# Editing a nanobody against a bacterial tRNA methyltransferase

The target was a bacterial tRNA (guanosine(18)-2'-O)-methyltransferase: MDNKFIIDNLSPMVSENRLETFINVLNNRTYYITVVLEDLFQSHNASAVLRSCDCFGIQNVHVIENTYQFKENPDVSLGSSQWLTKFKYNSSENNSIKAIENLRKQGYRIVATTPHTNDVNLNDLDLEKGKIALFFGAELPGLSQTVLEQADEFVKIPMYGFTESFNISVSAAICLYDIVNRLKNSNIKWQLSELEKEELLAKWLKVSVRESEKILKLLKVRNS

The starting nanobody, numbered sequentially rather than by an antibody scheme, was: DVQLQESGGGLVQAGGSLRLSCAASGSISLFLAIGWWRQAPGKEREFVARIFGAMETRLADSVKGRFTISIDSAENTLALQMNRLKPEDTAVYYCFARRFRKYWGQGTQVTVSS

Predicted structure:
Amino acid sequence: MDNKFIIDNLSPMVSENRLETFINVLNNRTYYITVVLEDLFQSHNASAVLRSCDCFGIQNVHVIENTYQFKENPDVSLGSSQWLTKFKYNSSENNSIKAIENLRKQGYRIVATTPHTNDVNLNDLDLEKGKIALFFGAELPGLSQTVLEQADEFVKIPMYGFTESFNISVSAAICLYDIVNRLKNSNIKWQLSELEKEELLAKWLKVSVRESEKILKLLKVRNS
Amino acid sequence: DVQLQESGGGLVQAGGSLRLSCAASGSISLFLAIGWWRQAPGKEREFVARIFGAMETRLADSVKGRFTISIDSAENTLALQMNRLKPEDTAVYYCFARRFRKYWGQGTQVTVSS
């Protein structure tokens, strides 16, 4: 179904304030950064990361399920995940390889978050080298050996205390805050194209309007 | 980038009529909303009329029954038919469009003499 048809017929069914909010959020969304979650097993961590993605304007989230199924906790995400685009990898022998291959095909650098001493400090990560797929691993074991062997770059959050790691949801929020702020203050073209905005607006309208698929079917038949 | 150009303003006696037109550089059908705002001397810009989505029109209470907003798809123009004009309608009238950005025309002066 054509995105213009969806937008033209569903836009009048939301308030002007709602539509203005959609447009403002759209103008702050990006595909330049994407987040990849490998085998997160605690639902509160998973949901907190999704909430951070929404807040910082990261539209696409990739979820790798080698050992654990990704489960959301609605009390933590508070509906934020309904606006995000999620890709799940759970049907291959090595889902991490499949995700990496897909992301590289789309032009993403594979950036692993690790607490290793020799990693690049987060604030020194060069955003101008191209699009970033930022990988976060499971709570205790971290990223798999597969991801560590395939990564193009390794980044750490510098820490100066006795504790040498953050909770994964905190790590994600810190990373996204730094990267998105630097991205918005750069010359990098991080904004969505007009076609990308149309596509996403149509999706959000279908989510927001009750019975939208039935309404669109009826209108398509009447106009045919 | 979208450009909007108003025409049809001028001087008219109270009780008279004017028709404003707004030409758009891109297809009018692509806007989420298109309409008219006005600004009287010393006052803030105020809403007059708009078309929202496919068919929803809305007019400010002060102009209901006197003004009509329409789109001419063949000419790719937005029109505002203004009837029974009052001195209070004197203002610069701006064409307004909304896609993912807000677009404003340069404005056209409407003066209603008593």
């Amino acid at each position: 179904m054509d995105n213009k048809f969806i937008i033209d017929n569903l836009s009048p069914m939301v308030s002007e304030n709602r539509l203005e909010t959609f447009i403002n959020v759209l103008n702050n969304r990006t595909y330049y950064i994407t987040v990849v979650l490998e085998d997160l097993f605690q639902s509160h961590n998973a949901s907190a990361v999704l909430r951070s993605c929404d807040c910082f304007g990261i539209q696409n989230v990739h979820v790798i399920e080698n050992t654990y199924q990704f489960k959301e906790n609605p009390d933590v995400s508070l509906g934020s995940s309904q606006w995000l685009t999620k890709f799940k990898y759970n049907s291959s022998e090595n889902n991490s390889i499949k995700a990496i291959e897909n992301l590289r095909k789309q032009g993403y650098r594979i950036v692993a978050t690790t607490p290793h001493t020799n990693d690049v400090n987060l604030n020194d990560l060069d955003l101008e080298k191209g699009k970033i797929a930022l990988f976060f691993g499971a709570e205790l074991p971290g990223l798999s050996q597969t991801v560590l062997e395939q990564a193009d770059e390794f980044v750490k959050i510098p820490m100066y205390g006795f504790t040498e790691s953050f909770n994964i949801s905190v790590s994600a929020a810190i990373c996204l805050y730094d990267i998105v702020n630097r991205l918005k203050n750069s010359n990098i073209k991080w904004q969505l194209s007009e076609l990308e905005k149309e596509e996403l607006l149509a999706k959000w309208l279908k989510v927001s309007v009750r019975e939208s698929e039935k309404i669109l079917k009826l209108l398509k038949v009447r106009n045919s | 980038d979208v450009q909007l150009q108003e025409s049809g303003g001028g001087l008219v006696q109270a009780g008279g009529s004017l028709r404003l037109s707004c030409a758009a550089s891109g297809s009018i059908s692509l806007f989420l909303a298109i309409g008219w705002w006005r600004q009287a001397p010393g006052k803030e810009r105020e809403f007059v009329a708009r078309i929202f989505g496919a068919m929803e029109t809305r007019l400010a209470d002060s102009v209901k029954g006197r003004f009509t907003i329409s789109i001419d798809s063949a000419e790719n123009t937005l029109a505002l038919q203004m009837n029974r004009l009052k001195p209070e309608d004197t203002a610069v009238y701006y064409c307004f469009a909304r896609r993912f950005r807000k677009y404003w025309g340069q404005g056209t002066q409407v003066t209603v003499s008593s």

All structures and binding effects here were predicted by computation, not measured in a laboratory.

1. The candidate bearing Arg99Asn was predicted to engage the target far less tightly than the starting design, which remained the current lead. In CDR3, Arg99 had formed salt bridges with the target's Glu194 and Glu198. Asparagine is shorter and uncharged, so it probably could not hold that acidic patch, and the candidate could not be placed reliably on the target.

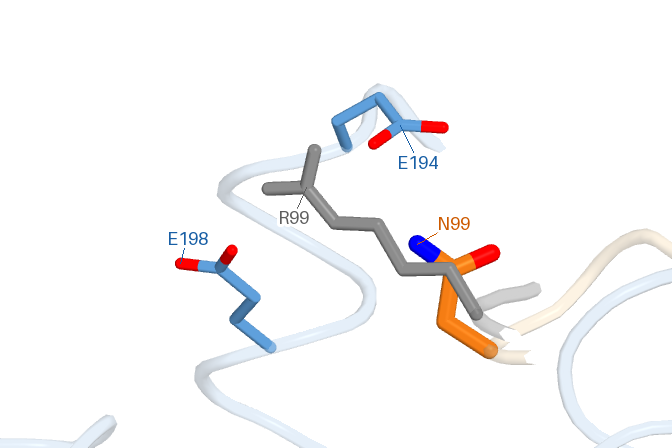
Arg99Asn, laid onto the earlier pose, with the old side chain gray, the new one orange, and target residues Glu194 and Glu198 blue. Throughout, dashed lines are the polar contacts of just the one model drawn; only those that persist from model to model count as bonds in the text.

2. Next came Arg50Leu with Arg98Asp: predicted binding worsened greatly. Arg50 in CDR2 had paired with the target's Glu16, while Arg98 in CDR3 had paired with its Glu20 and rested against Ile23. No dependable binding arrangement emerged. Removing positive charges and putting an acid near Glu20 plausibly spoiled the electrostatic match, though the edits' separate costs were unknown.

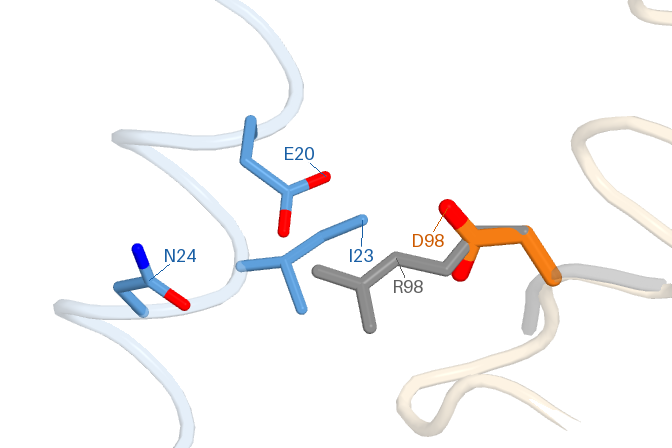
Arg98Asp, laid onto the earlier pose, beside target residues Glu20, Ile23 and Asn24.

3. The Ser29Tyr and Leu32Gly variant was a much weaker predicted binder than the current lead. In CDR1, Ser29 had made a backbone hydrogen bond to the target's Lys4, and Leu32 had lain against its hydrophobic Leu19, Ile23 and Leu201. The candidate's position was uncertain. Glycine would leave that patch uncovered, although the bulky tyrosine may also have hurt.

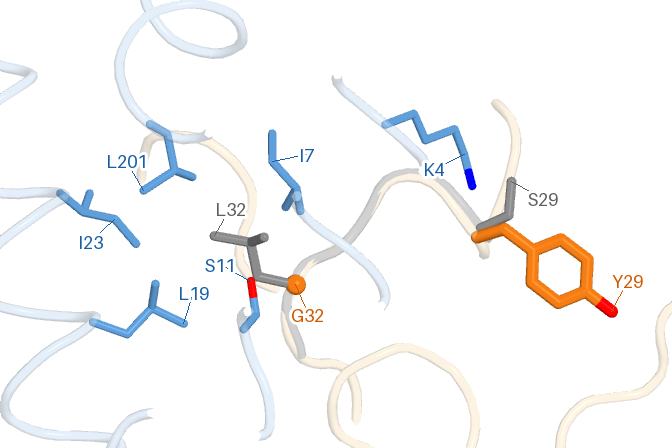
Leu32Gly and Ser29Tyr, laid onto the earlier pose, near target residues Lys4, Leu19, Ile23 and Leu201.

4. With Leu32Asn and Gly53Phe, the binder was expected to hold the target far less tightly than the current lead did, and no trustworthy pose was found. Polar asparagine seemed a poor substitute for leucine on a hydrophobic patch. In CDR2, Gly53 had only grazed the target's Asp8 and Pro12, where a phenyl ring might have lacked room. Either edit could have been responsible.

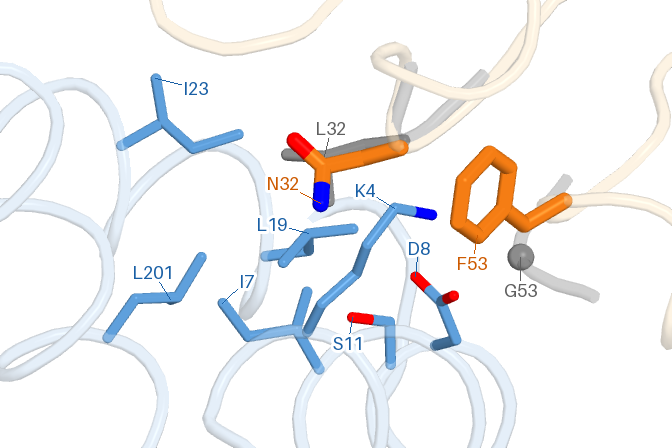
Leu32Asn and Gly53Phe, with target residues including Asp8, Leu19, Ile23 and Leu201.

5. For Phe52Tyr with Phe100Tyr, predicted binding held about level, and the current lead was kept. The binder shifted. In CDR2, residue 52 stayed against the target's Glu16 but left Pro12 and Leu19. In CDR3, residue 100 withdrew from the target's Leu26, Glu194, Lys197, Glu198 and Leu201 and leaned on Asn27. New hydrogen bonds from the binder's Ser27 to the target's Glu194 and Glu198 may have offset the losses, which included the binder's Arg50 salt bridge.

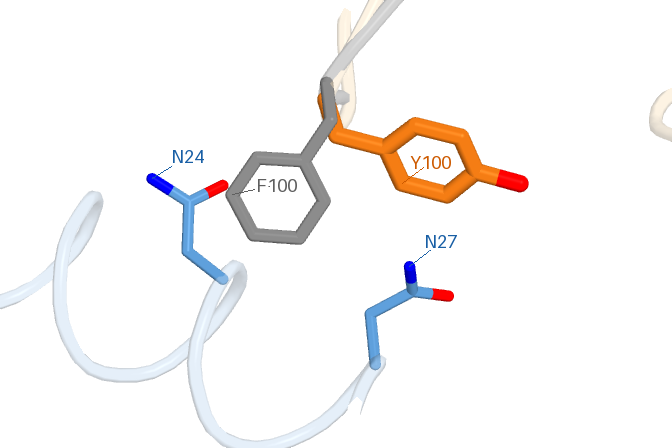
Phe100Tyr near target residues Asn24 and Asn27, with the old binder laid onto the new pose.

6. The Leu32Phe variant was a stronger predicted binder and became the current lead. Like leucine, phenylalanine touched the target's Ile23 and Leu201, but it reached Ile7 in place of Leu19. A larger nonpolar side chain apparently filled this patch better. Elsewhere, the binder's Ala54 met the target's Asn9 and the binder's Arg58 hydrogen-bonded to the target backbone at Pro12, while the binder's Phe52 lost touch with Leu19.

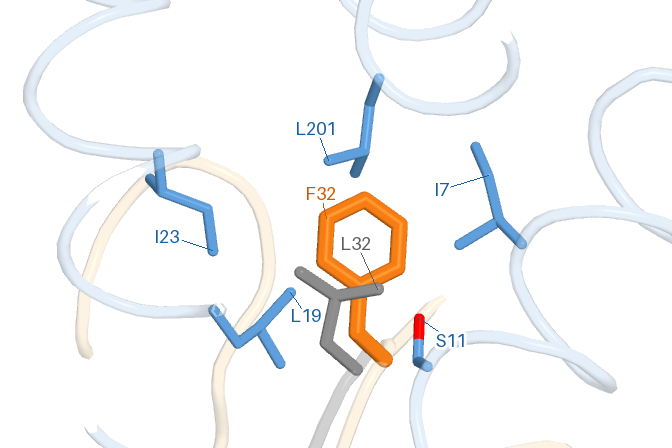
Leu32Phe among target residues Ile7, Ser11, Leu19, Ile23 and Leu201.

7. The candidate bearing Arg98Gly and Lys102Glu was computed to engage the target far less tightly than the current lead. Both original CDR3 residues had formed salt bridges with the target's Glu20. Glycine removed a positive charge and glutamate reversed another, probably turning attraction into repulsion, although the modelled complex was too uncertain to show new contacts.

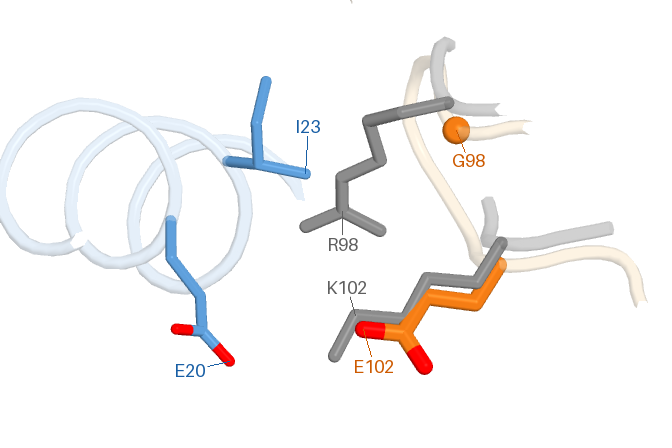
Arg98Gly and Lys102Glu beside target residues Glu20 and Ile23.

8. With Arg98Tyr alone, predicted binding worsened, and the edit was dropped. Tyrosine lay against the target's Glu20 and Ile23 but could not reproduce arginine's salt bridge to Glu20. Some packing was gained elsewhere, while the binder's Ser29 and Arg58 lost their hydrogen bonds. This suggested that bulk could not replace positive charge at position 98.

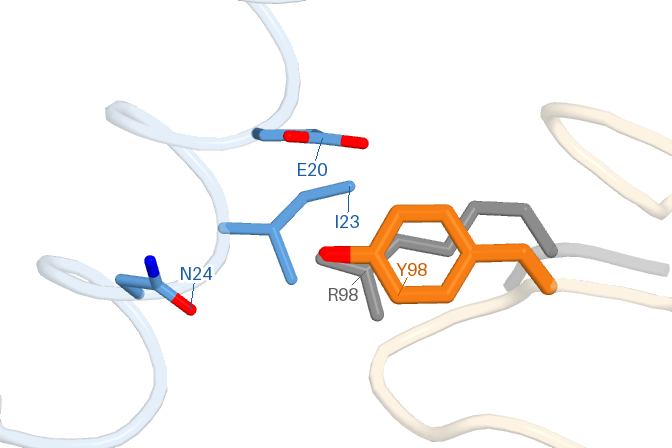
Arg98Tyr beside target residues Glu20, Ile23 and Asn24.

9. The Ala54Asn and Arg99Tyr variant was a stronger predicted binder than the current lead, and both edits were carried forward. In CDR2, Asn54 still rested on the target's Asp8 and Asn9, though without alanine's backbone hydrogen bond to Asp8. Tyr99 exchanged arginine's salt bridges for packing against the target's Glu194 and a hydrogen bond to Glu198. Position 99 apparently did not require a charge, but neither edit could be credited alone.

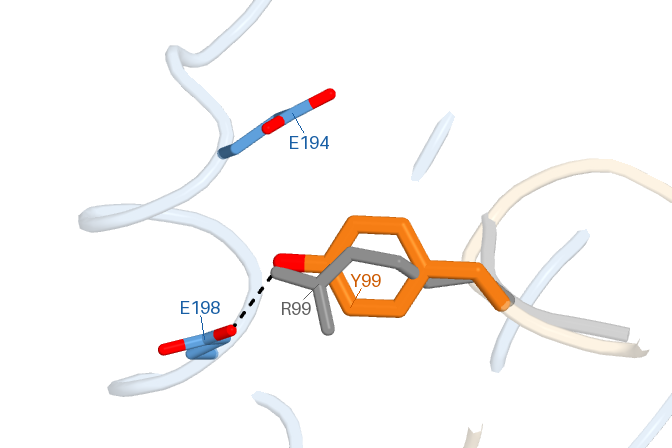
Arg99Tyr beside target residues Glu194 and Glu198.

10. The binder carrying Phe100Ser was predicted to grip the target far less tightly than the current lead. The ring had lain against the target's Leu26, Glu194, Lys197 and Glu198, with the backbone hydrogen-bonded to Asn27. Even charged side chains offer carbon-rich stems for packing, and serine was probably too small and polar to cover them. No convincing pose remained.

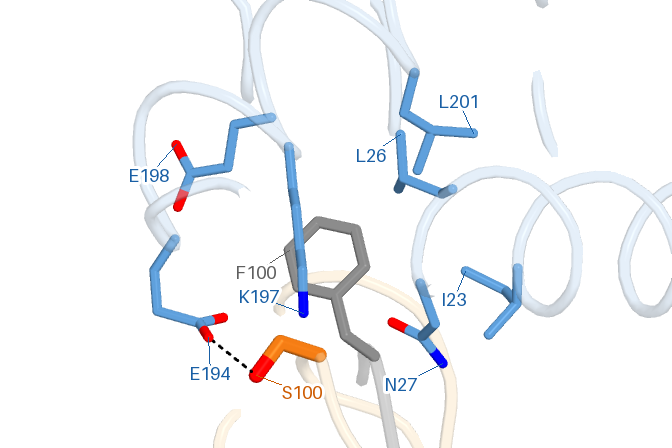
Phe100Ser among target residues including Leu26, Asn27, Glu194, Lys197 and Glu198.

11. Then came Phe100Ile: computed binding fell sharply below that of the current lead. Isoleucine preserved the hydrophobic character, yet this candidate also lacked a reliable placement. The surface around the target's Leu26 and Lys197 seemingly called for a broad, flat ring, which a shorter, branched side chain could not imitate.

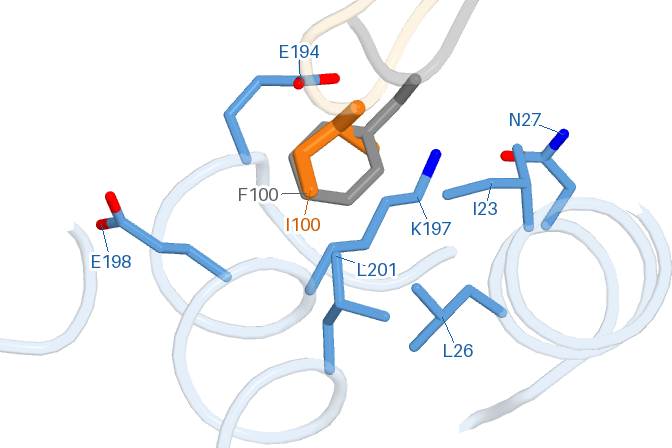
Phe100Ile among target residues including Ile23, Leu26, Lys197 and Leu201.

12. The Gly53Asn variant was a weaker predicted binder than the current lead. Where glycine had scarcely brushed the target's Asp8, asparagine pressed against it and formed a hydrogen bond. However, the binder's neighbouring Asn54 lost its contacts with Asp8 and Asn9. Making room for a side chain may have cost the loop more than the new bond repaid.

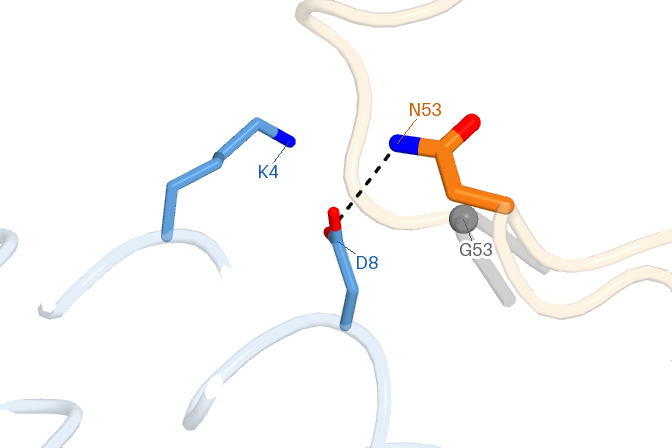
Gly53Asn near target residues Lys4 and Asp8.

13. The candidate bearing Leu30Arg and Phe52Tyr was predicted to engage the target more tightly, and it became the current lead. In CDR1, Leu30 had only skimmed the target's Lys4, whereas Arg30 formed a salt bridge with its Glu194. Tyr52 kept the ring's contact with the target's Pro12 and added a hydrogen bond to Glu16. Each edit supplied a partner for an acidic residue, so either or both may have helped.

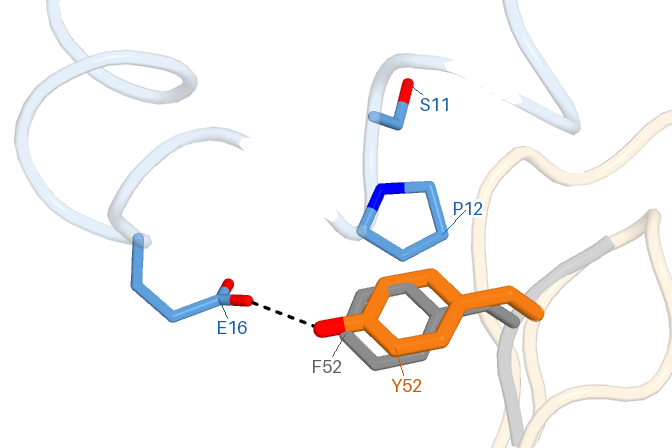
Phe52Tyr beside target residues Ser11, Pro12 and Glu16.

14. For Ser29Leu with Asn54Met, modelled binding worsened greatly against the current lead. Ser29 had made its backbone hydrogen bond to the target's Lys4, and Asn54 had touched the target's Asp8 and hydrogen-bonded to Asn9. Neither hydrophobic replacement kept a lasting contact, suggesting a poor match to this polar stretch. The binder also shifted, and its Arg30 left the target's Glu194 for a spot near the like-charged Lys4.

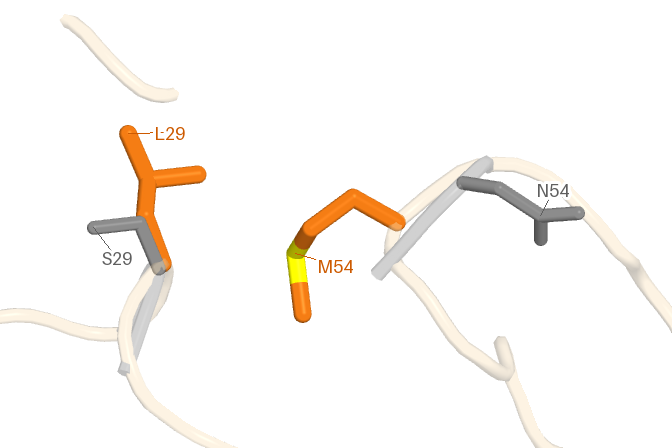
Asn54Met and Ser29Leu, with the old binder laid onto the new pose.

15. The Ser29Thr and Arg58Leu variant was expected to be a weaker binder than the current lead. Threonine preserved the backbone hydrogen bond to the target's Lys4. In CDR2, Leu58 lost arginine's hydrogen bond to the target backbone at Pro12, and the binder's Arg50 no longer packed against the target's Glu16. Leucine's side chain cannot donate a hydrogen bond, making it the likelier cause, though it was not tested alone.

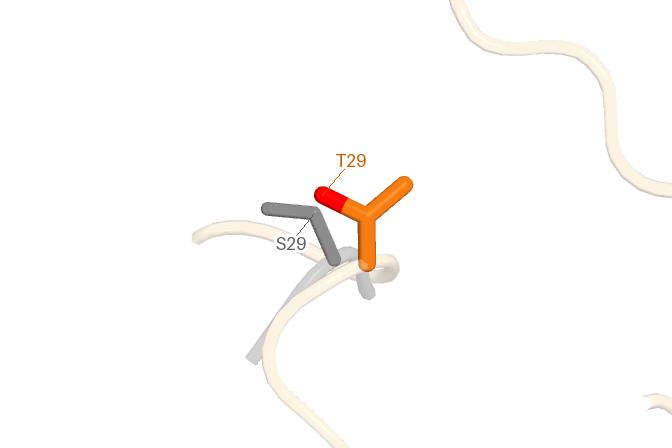
A close-up of Ser29Thr, with no target residue near enough to be drawn.

16. The binder bearing Ala33Tyr was computed to engage the target more tightly and took over as the current lead. Ala33 in CDR1 had made no persistent contact. Tyrosine reached across, hydrogen-bonding to the target's Glu16 and resting on Leu19, so a ring with a polar tip seemed to suit this mixed surface. The binder's Tyr52 and Glu56 gained contacts with the target's Ser11 and Pro12 respectively, while the binder's Phe100 left Leu26.

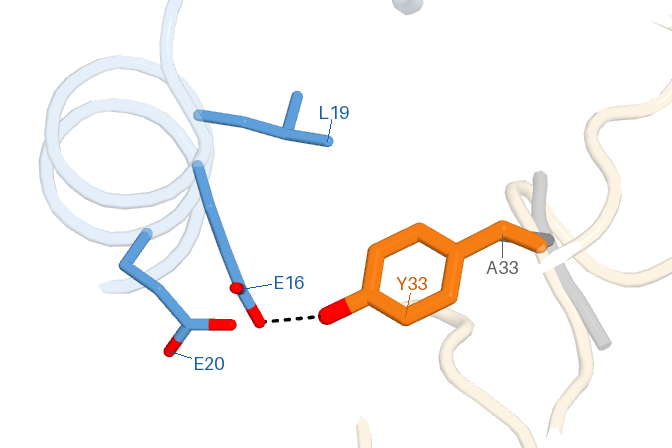
Ala33Tyr beside target residues Glu16, Leu19 and Glu20.

17. The edit Tyr99Asp followed: predicted binding worsened relative to the current lead. Tyrosine had lain against the target's Glu194 and Glu198, hydrogen-bonding to the latter, whereas aspartate merely grazed its Ile23. The binder's Arg30 also lost its salt bridge to Glu194. Aspartate probably lacked the reach, as asparagine had, and brought negative charge to an acidic patch.

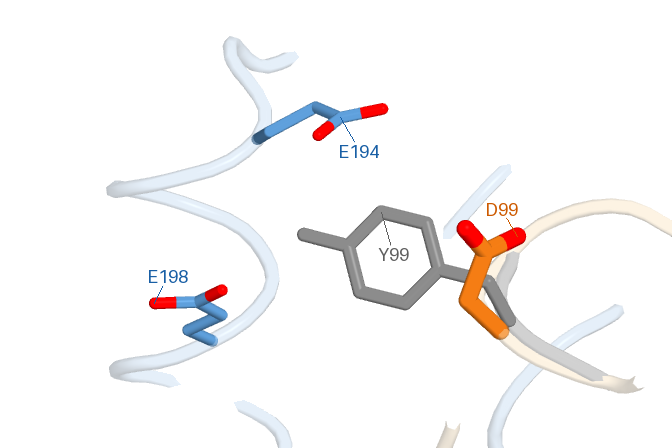
Tyr99Asp near target residues Glu194 and Glu198.

18. The Phe32Leu and Tyr52Val variant was a far weaker predicted binder than the current lead. Leu32 kept the target's Ile23 and Leu201 but lost Ile7, reversing an earlier gain. Val52 still touched the target's Ser11 and Pro12, so its own contacts did not explain the drop. Among other rearrangements, the binder's Asn54 came away from the target's Asp8 and Asn9, which may have added to the cost.

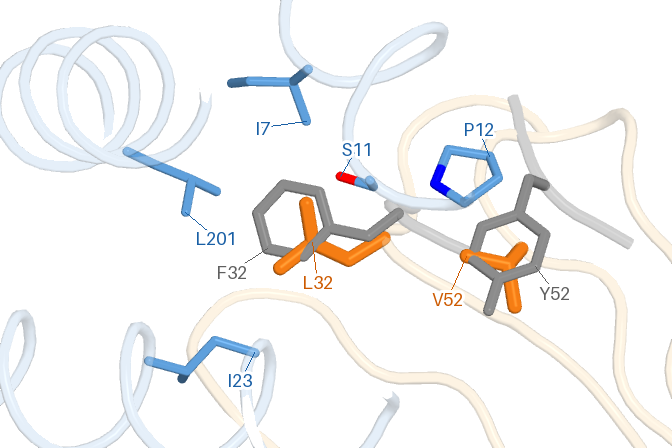
Phe32Leu and Tyr52Val among target residues Ile7, Ser11, Pro12, Ile23 and Leu201.

The best design overall was candidate 16, predicted to bind far better than the start. It carried Leu30Arg, Leu32Phe, Ala33Tyr, Phe52Tyr, Ala54Asn and Arg99Tyr: DVQLQESGGGLVQAGGSLRLSCAASGSISRFFYIGWWRQAPGKEREFVARIYGNMETRLADSVKGRFTISIDSAENTLALQMNRLKPEDTAVYYCFARYFRKYWGQGTQVTVSS

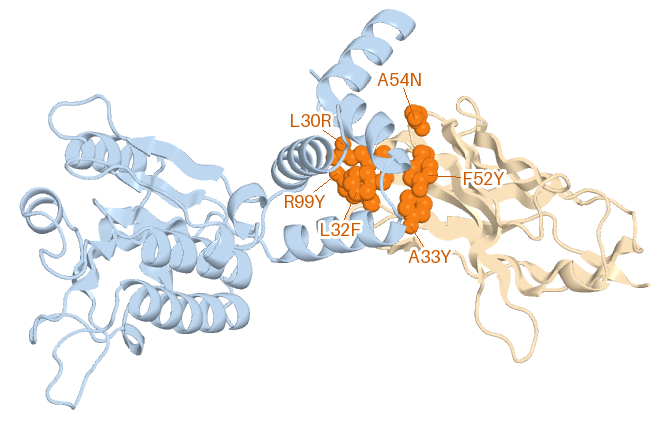
The whole final complex, with the target pale blue, the binder pale orange and the side chains that differ from the start as orange spheres.

On this helical site, the predictions favored aromatic packing surrounded by partners for the target's glutamates. They preferred phenylalanine at binder position 32, against the target's Ile7, Ile23 and Leu201, and at position 100, against its Ile23, Lys197, Glu198 and Leu201. Tyrosine suited position 33, where it combined packing with a hydrogen bond, and appeared at positions 52 and 99 in favorable paired edits.

Positive charge was favored at binder position 98, which joined the binder's Lys102 opposite the target's Glu20. The best design also set Arg50 against the target's Glu16 and Arg30 against its Glu194, with support from the binder's Ser29, Asn54 and Arg58, and it kept glycine at 53.

The predictions argued against serine or isoleucine at 100, short polar or acidic residues at 99, an uncharged residue at 98 and asparagine at 53. Less directly, because the edits came in pairs, they disfavored small or polar residues at 32, acids facing the target's Glu20, and hydrophobic replacements at 29, 50, 54 and 58.